User: The target is C-type lectin domain family 2 member A, from Laurasiatheria.

Target sequence: MECPEKWIGARDKCFYFSDDTRNWTASRRFCSSQRSELAQIDTPEDMKFLKMCTGTSMHWIGLSRALGESWRWTDGATFNAWFEISGNGLFAFLNTDGVSSSRGLVDIKWICSKPRF

Starting minibinder: NNRRRRKIRKIRKILRILKKKRKKLVKEESSMSESVSEDSEEMRKIKRKLKKLIKKEDKLQMKLMRLQ

Backbone model:
């Protein structure tokens, strides 16, 4: 099935790129309201597509962790560390240089993803 | 033409400055004590500055796209 209006399809996923800004938790809540997750990045192809679409802007993605614990995707799956997440924060965002982390409190753009069927 | 190229160069220069400023603001948020709440004056100032920077970057990116 095709992606909903305002969503962009790439291989097996549909992605939504916000124009507005929110903190990480509010961004996650928006994605949930759209029956989706904050962006899941499973392959190098996903990463390349997202970097091409986002340019130099910062976007929340679907990775978080508890202090002292491993990163997890918002659907509960453990992150297998196939890319680096810089910084000491607990919430991840995509930026120009790759994926970074912060306290999740700043308002930046976000990306949602869901399966394409 | 030379006028169009100068305008593009000026916009790109401004965008580089704005990107540095927002990176610094996110770093400030990350370096704050855990006791500093989201509702604190310090955090609210960071959020206001960041919102303004992102809006300005968006407007300049659109202008850059029209010139290219």
């Amino acid at each position: 099935m095709e992606c909903p209006e305002k969503w962009i399809g790439a291989r097996d996923k549909c992605f939504y790129f916000s124009d507005d800004t929110r903190n990480w938790t509010a961004s996650r809540r928006f994605c949930s309201s759209q029956r989706s997750e904050l962006a899941q990045i499973d392959t190098p192809e996903d990463m390349k597509f997202l970097k091409m679409c986002t340019g130099t802007s910062m976007h929340w993605i679907g990775l978080s962790r508890a202090l002292g614990e491993s990163w997890r995707w918002t659907d509960g799956a453990t992150f297998n560390a196939w890319f680096e997440i810089s910084g000491n924060g607990l919430f991840a965002f995509l930026n120009t240089d790759g994926v970074s982390s912060s306290r999740g409190l700043v308002d930046i753009k976000w990306i949602c993803s869901k399966p394409r069927f | 033409n030379n006028r169009r190229r100068r305008k593009i160069r000026k916009i790109r220069k401004i965008l580089r400055i704005l990107k540095k400023k927002r990176k610094k603001l996110v770093k400030e948020e990350s370096s704050m004590s855990e006791s500093v709440s989201e509702d604190s004056e310090e955090m609210r100032k960071i959020k206001r500055k960041l919102k303004k920077l992102i809006k300005k970057e968006d407007k300049l990116q659109m202008k850059l796209m029209r010139l290219q």

Reply: All structures and outcomes here are computed, and no experiment supports them.

User: What happens with Ser30→Tyr in the binder's first helix and Met32→Gln in the following loop? Ser30 grazes the target's Ser101, Ser102 and Arg103, while Met32 only brushes Arg103.

Reply: Predicted binding is sharply reduced, and the variant has no reliable pose. Tyrosine may be too large for a spot so near the target, though either replacement could be responsible.

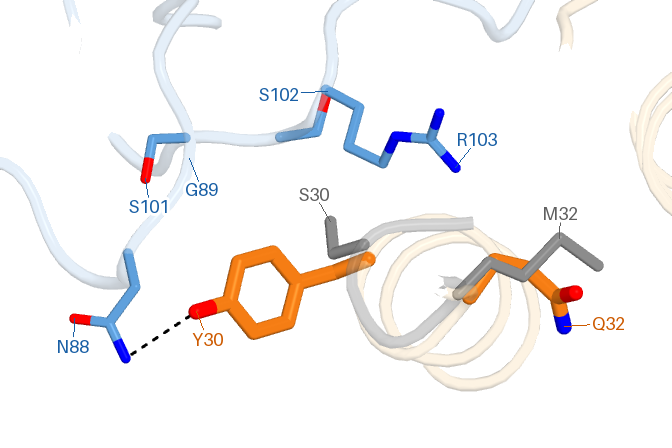
Ser30→Tyr and Met32→Gln near the target's Ser101, Ser102 and Arg103, with old side chains gray, new ones orange and target residues blue. In every panel, a dashed line is a polar contact in that particular model; the description keeps to bonds found in a majority of the models.

User: How about Arg22→Tyr in the first helix with Glu38→Gln in the loop? Arg22 hydrogen-bonds to the target's Thr56 backbone and lies against its Met58. Glu38 bonds to the target's Asn23 and rests on Leu105.

Reply: This ranks far lower than the starting design. Tyr22 keeps only the Met58 contact, Gln38 keeps only the Asn23 bond, and the binder's Ile54 leaves the target's Ile108. The combined loss of packing may explain the drop.

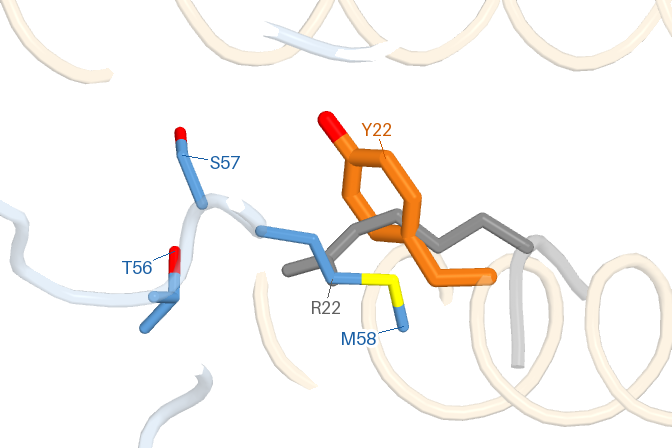
Arg22→Tyr beside the target's Thr56, Ser57 and Met58.

User: And Lys19→Leu with Met32→Trp? Lys19, in the first helix, leans on the target's Thr56, and Met32 skims its Arg103.

Reply: The predicted effect is negative. Leu19 hardly reaches the target's Thr56 and Thr96, and Trp32 still only skims Arg103. Both apparently expose greasy surface without gaining packing.

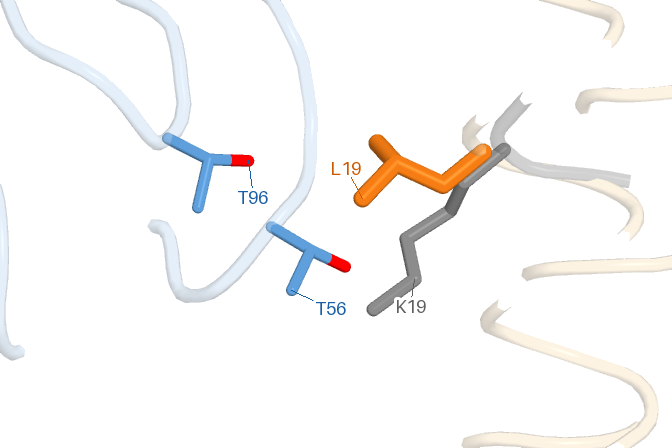
Lys19→Leu near the target's Thr56 and Thr96.

User: What about Arg22→Asn, at that Thr56 and Met58 contact, with Gln61→Lys? Gln61, in the binder's second helix, just grazes the target's Thr56.

Reply: The pair is predicted to be advantageous and becomes the parent, the design that further replacements build on. Asn22 gives up the backbone bond but stays against the target's Met58. Lys61 gains a hydrogen bond to the target's Ser57, and the binder's Lys19 gains one to Thr96. These bonds plausibly outweigh the loss, although neither replacement can be credited alone.

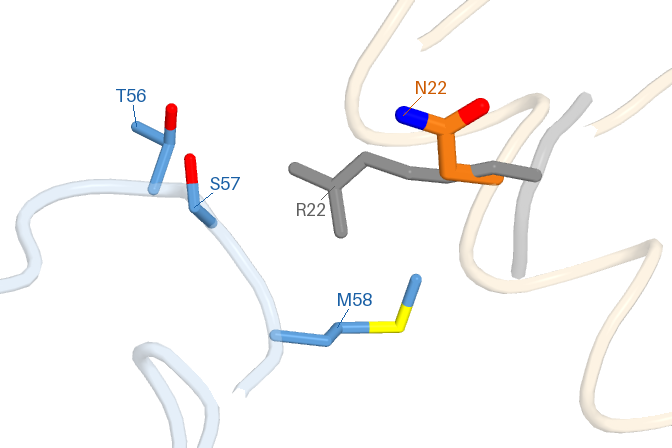
Arg22→Asn beside the target's Thr56, Ser57 and Met58.

User: How do Glu29→Leu and Ser33→Gln fare? In this parent, Glu29 in the first helix hydrogen-bonds to the target's Ser102 and the backbone of Arg103, Gly104 and Leu105, and packs against Arg103 and Val106. Ser33, in the loop, bonds to Arg103 through its own backbone.

Reply: They come out far behind in the prediction, with no dependable placement. A carboxylate can accept hydrogen bonds from several backbone NH groups at once. Leucine accepts none, so the variant probably loses an anchor.

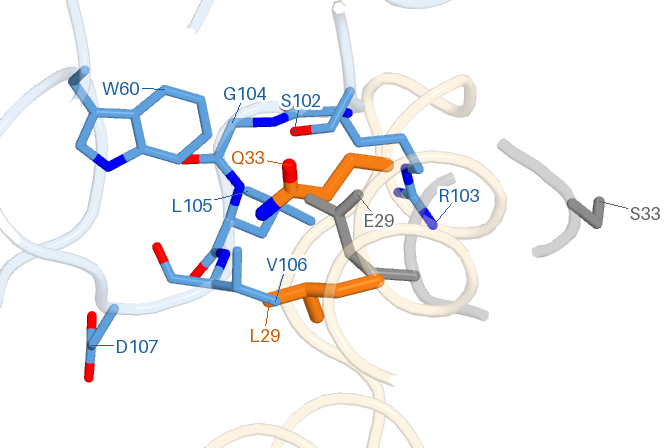
Glu29→Leu and Ser33→Gln laid onto the parent's pose, by the target's Ser102 to Val106.

User: Next is Glu34→Phe in the loop with Lys47→Arg in the second helix. Glu34's backbone bonds to the target's Arg103, and Lys47 lightly touches Leu105 and Asp107.

Reply: Predicted binding is essentially unchanged, so the parent stays. Phe34 trades the bond for packing against Arg103, while Arg47 bonds to the Leu105 backbone and forms a salt bridge with Asp107. Such exposed contacts may do little more than replace interactions with water.

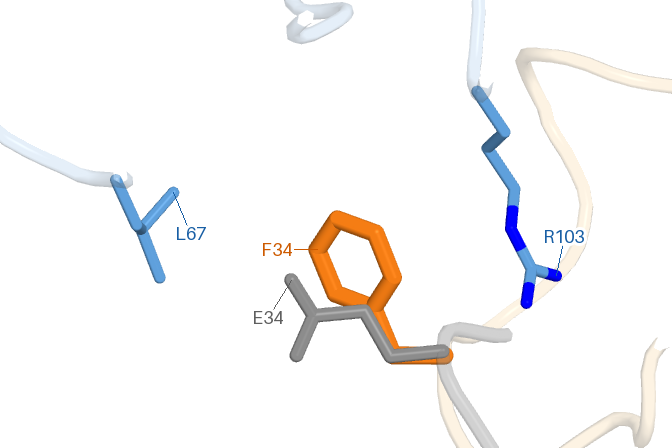
Glu34→Phe near the target's Leu67 and Arg103.

User: What of Met43→Phe and Asp58→Lys, both in the second helix? Met43 rests on the target's Leu105, and Asp58 forms a salt bridge with its Lys109.

Reply: The combination is predicted to be very damaging. Phe43 still meets Leu105, but Lys58 finds no lasting partner, and the binder's Glu38 loses its bond to the target's Asn23. Reversing the charge opposite Lys109 is a likely cause, though the rigid ring could also disturb the binder's loop.

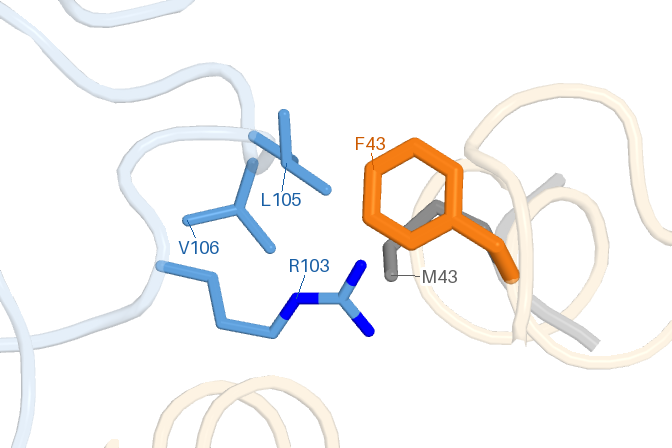
Met43→Phe by the target's Arg103, Leu105 and Val106.

User: And Lys23→Met with Glu29→Val? Lys23, in the first helix, forms a salt bridge with the target's Asp97, while Glu29 holds the Ser102 to Val106 stretch.

Reply: This variant ranks much lower and cannot be placed with confidence. Valine can make none of glutamate's side-chain hydrogen bonds, which seems a greater loss than the single salt bridge.

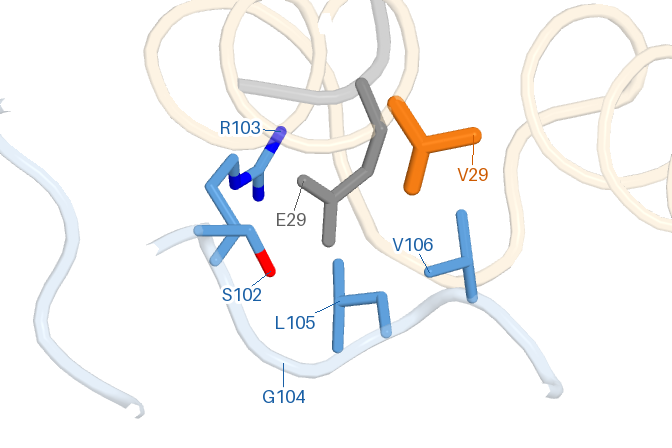
Glu29→Val laid onto the parent's pose, by the target's Ser102 to Val106.

User: What about Ser30→Val with Met32→Ile? Ser30 now sits against the target's Ser102, and Met32 remains at the fringe of Arg103.

Reply: The predicted effect is strongly negative, and the pose is uncertain. Both new side chains branch close to the backbone and might crowd the end of the helix. Valine, like tyrosine, is bulkier than serine, but position 32 changes in both variants too.

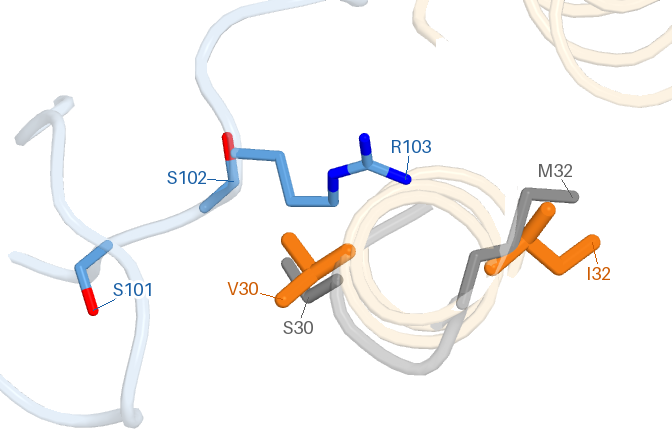
Ser30→Val and Met32→Ile laid onto the parent's pose, near the target's Ser101, Ser102 and Arg103.

User: How does Glu29→Ala do with Leu50→Ile? Glu29 has its cluster of hydrogen bonds, and Leu50, in the second helix, presses on the target's Val106.

Reply: It falls far behind in the prediction, again without a trustworthy pose. Alanine would remove both the bonds and most of the packing at position 29, which may obscure any effect of isoleucine.

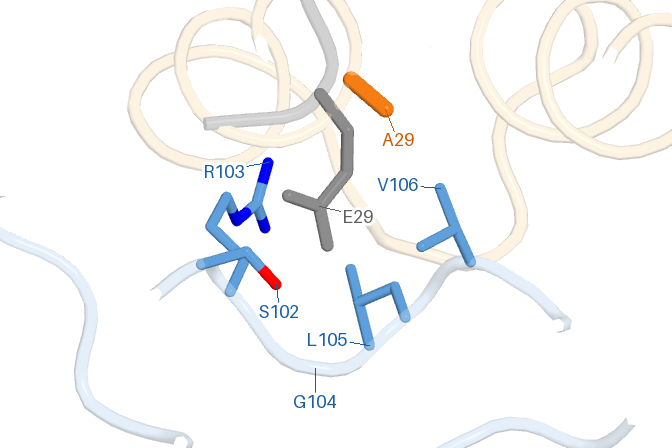
Glu29→Ala laid onto the parent's pose, by the target's Ser102 to Val106.

User: And Lys19→Ala with Lys23→Leu? Lys19 touches the target's Thr56 and Thr96, hydrogen-bonding to the latter, and Lys23 pairs with its Asp97.

Reply: Predicted binding is improved, making this the new parent. Ala19 keeps contact with Thr56, and Leu23 settles against the target's Phe93. Covering that aromatic ring may be worth more than the polar contacts of two flexible lysines, though the replacements are not separated.

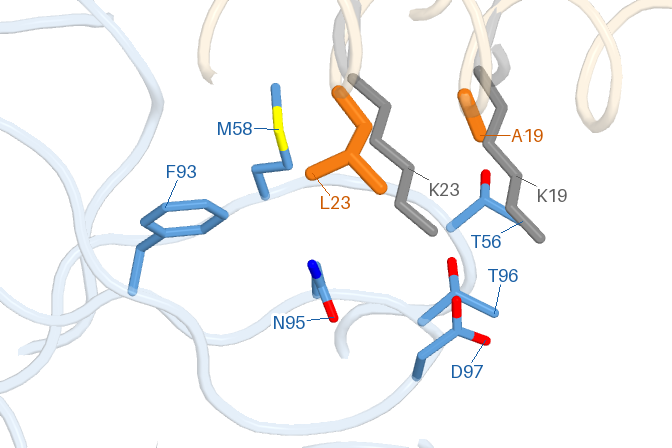
Lys19→Ala and Lys23→Leu near the target's Thr56, Phe93, Thr96 and Asp97.

User: What about Ser33→Ala and Glu34→Asp in the loop? Ser33's backbone bonds to the target's Arg103, which Glu34 now scarcely touches.

Reply: They are predicted to be tolerated, with no gain to carry forward. Ala33 and Asp34 both bond to Arg103 through the backbone, which probably makes their side chains less important.

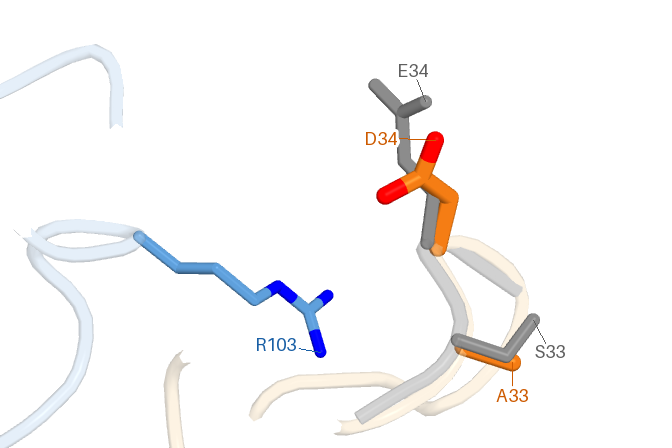
Ser33→Ala and Glu34→Asp beside the target's Arg103.

User: How about Val26→Ile with Glu29→Gln? Val26, in the first helix, nestles against the target's Met58, Phe93 and Val106. Glu29 retains its bonds and also touches Leu105.

Reply: The variant ranks lower. Ile26 keeps the same partners, but Gln29 loses its hydrogen bonds and touches only Arg103 and Val106. The binder's Leu50 gains contact with the target's Ile108, while Ser30 slips off Ser102. Glutamine nearly matches glutamate in shape, which suggests that the charged carboxylate matters.

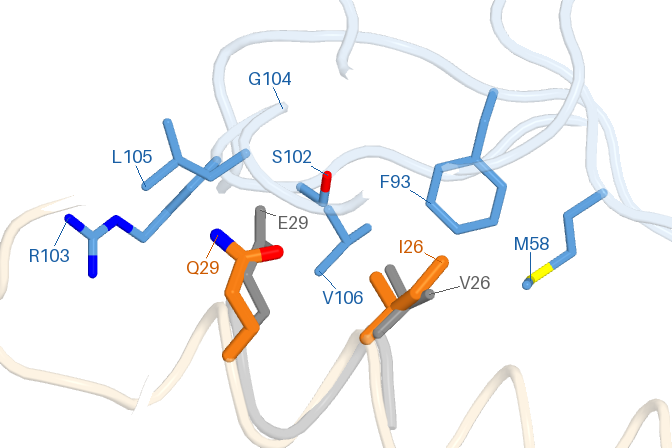
Val26→Ile and Glu29→Gln by the target's Met58, Phe93 and Ser102 to Val106.

User: And Val36→Ile with Leu50→Ala? Val36, in the loop, makes a backbone bond to the target's Arg103, and Leu50 covers its Val106.

Reply: Predicted binding is greatly reduced. Ile36 preserves the bond, but Ala50 hardly reaches Val106, probably leaving a hydrophobic gap. New contacts from the binder's Leu23 to the target's Met58, and from Glu29 to the Val106 backbone, do not compensate.

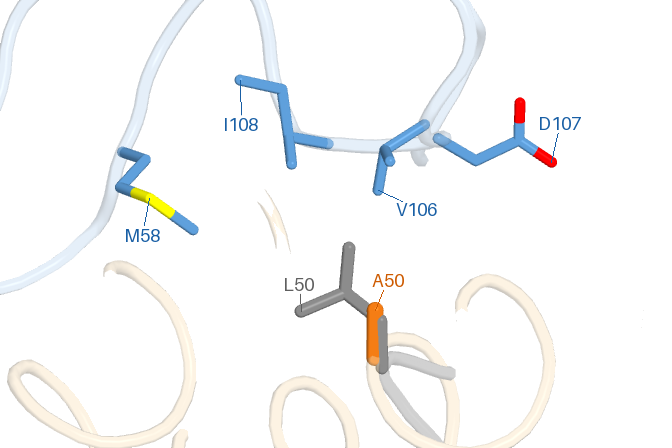
Leu50→Ala near the target's Met58, Val106, Asp107 and Ile108.

User: What do Asn22→Gln and Ser31→Ala do in the first helix? Asn22 lies against the target's Met58, while Ser31 has no persistent partner.

Reply: They rank level with the parent, which is kept. Gln22 still meets Met58, Ala31 stays clear, and the binder's Glu57 now touches and hydrogen-bonds to the target's Ser57. Either amide seems to suit position 22.

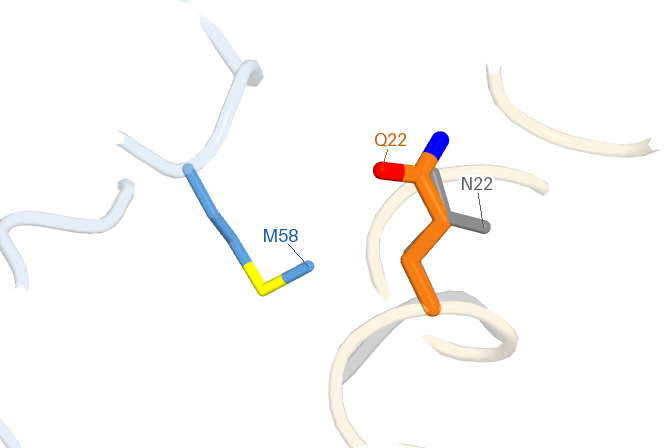
Asn22→Gln beside the target's Met58.

User: What about Val26→Arg with Glu34→Arg? Val26 sits among the target's Met58, Phe93 and Val106, and Glu34 brushes its Arg103.

Reply: The prediction puts this far behind, with no convincing pose. Arg26 would push a long, charged side chain into a hydrophobic patch, the likelier problem. Arg34 might also repel Arg103.

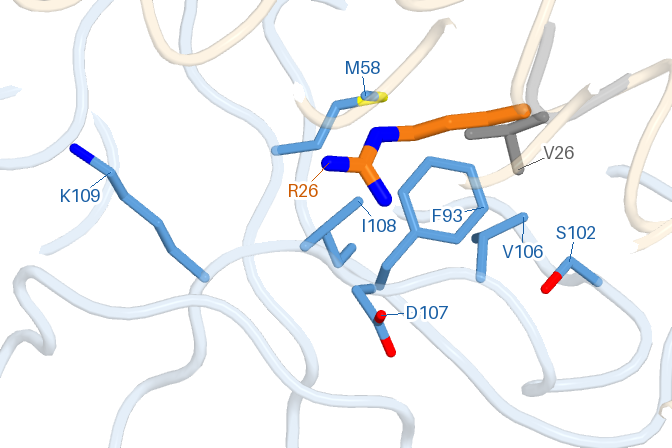
Val26→Arg laid onto the parent's pose, near the target's Met58, Phe93 and Val106.

User: And Asn22→Gln together with Ser33→Ala? Asn22 contacts the target's Met58, and Ser33's backbone bonds to its Arg103.

Reply: The predicted effect is neutral, and neither is adopted. Both contacts survive, suggesting that the serine hydroxyl is dispensable. The binder's Glu57 again bonds to the target's Ser57 without evident benefit.

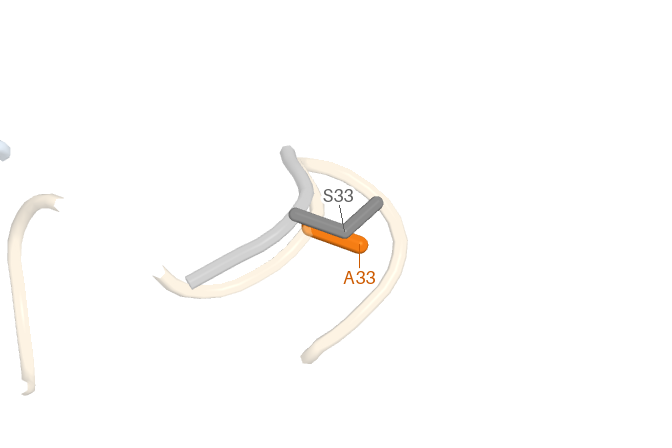
Ser33→Ala, with no target residue close enough to be drawn.

User: How about Glu29→Asp with Glu57→Ile? Glu29 grips the target's Ser102 to Val106 stretch, and Glu57, in the second helix, grazes its Thr56 and Ser57.

Reply: The pair is predicted to be damaging. Asp29 still touches Arg103 and Val106 and forms a salt bridge with Arg103, but the hydrogen-bond cluster is gone, probably because aspartate is one carbon too short. Ile57 remains peripheral. The binder's Lys61 gains a bond to the target's Thr54 backbone, while Glu38 comes near the like-charged Asp107.

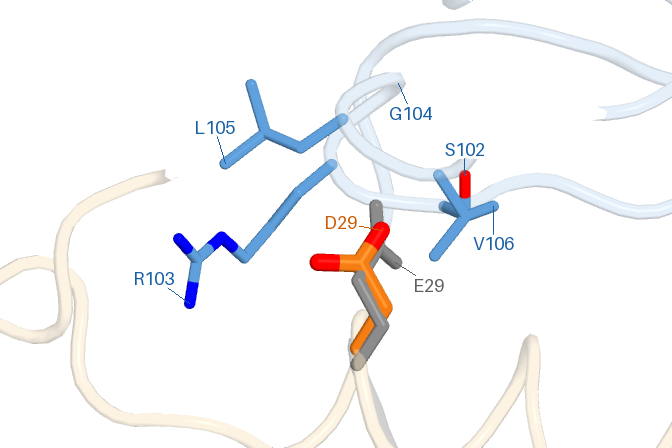
Glu29→Asp by the target's Ser102 to Val106.

User: Which design is best overall?

Reply: The one carrying Lys19→Ala, Arg22→Asn, Lys23→Leu and Gln61→Lys. It ranks higher than the start, and its interface is predicted with confidence.

Final sequence: NNRRRRKIRKIRKILRILAKKNLKLVKEESSMSESVSEDSEEMRKIKRKLKKLIKKEDKLKMKLMRLQ

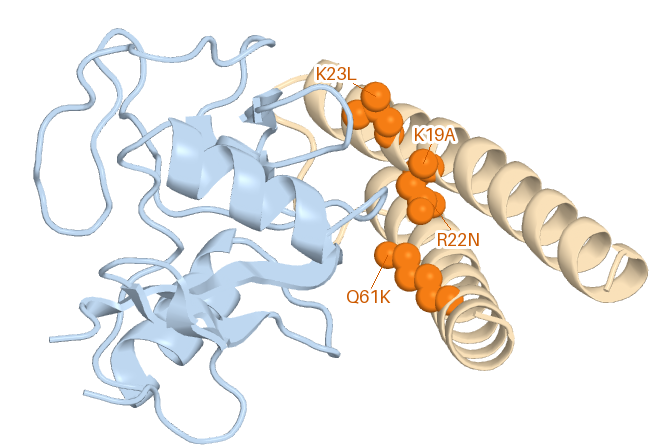
The whole final complex, with the target pale blue, the binder pale orange and the side chains that differ from the start as orange spheres.

User: So what does this target want from a binder?

Reply: The predictions favor glutamate at binder position 29, with the length and charge to bond to the target's Ser102 and the backbone of Arg103 to Leu105. Every variant replacing it ranks lower, though each carries a second change.

Around it, they favor hydrophobic cover: valine at 26 on the target's Met58, Phe93 and Val106, leucine at 23 on Phe93, leucine at 50 on Val106, methionine at 43 on Leu105, and isoleucine at 54 on Thr21 and Ile108. Alanine suffices at 19, and asparagine or glutamine suits 22.

The favored polar pairs join the binder's Glu38 to the target's Asn23, Asp58 to Lys109, and Lys61 to Ser57. Positions 33 and 36 hold Arg103 through their backbones, and position 34 accepts varied side chains.

As far as paired replacements can show, the predictions argue against losing Glu29, putting a charge at 26, shrinking Leu50, reversing the charge at 58, or enlarging Ser30 while altering Met32.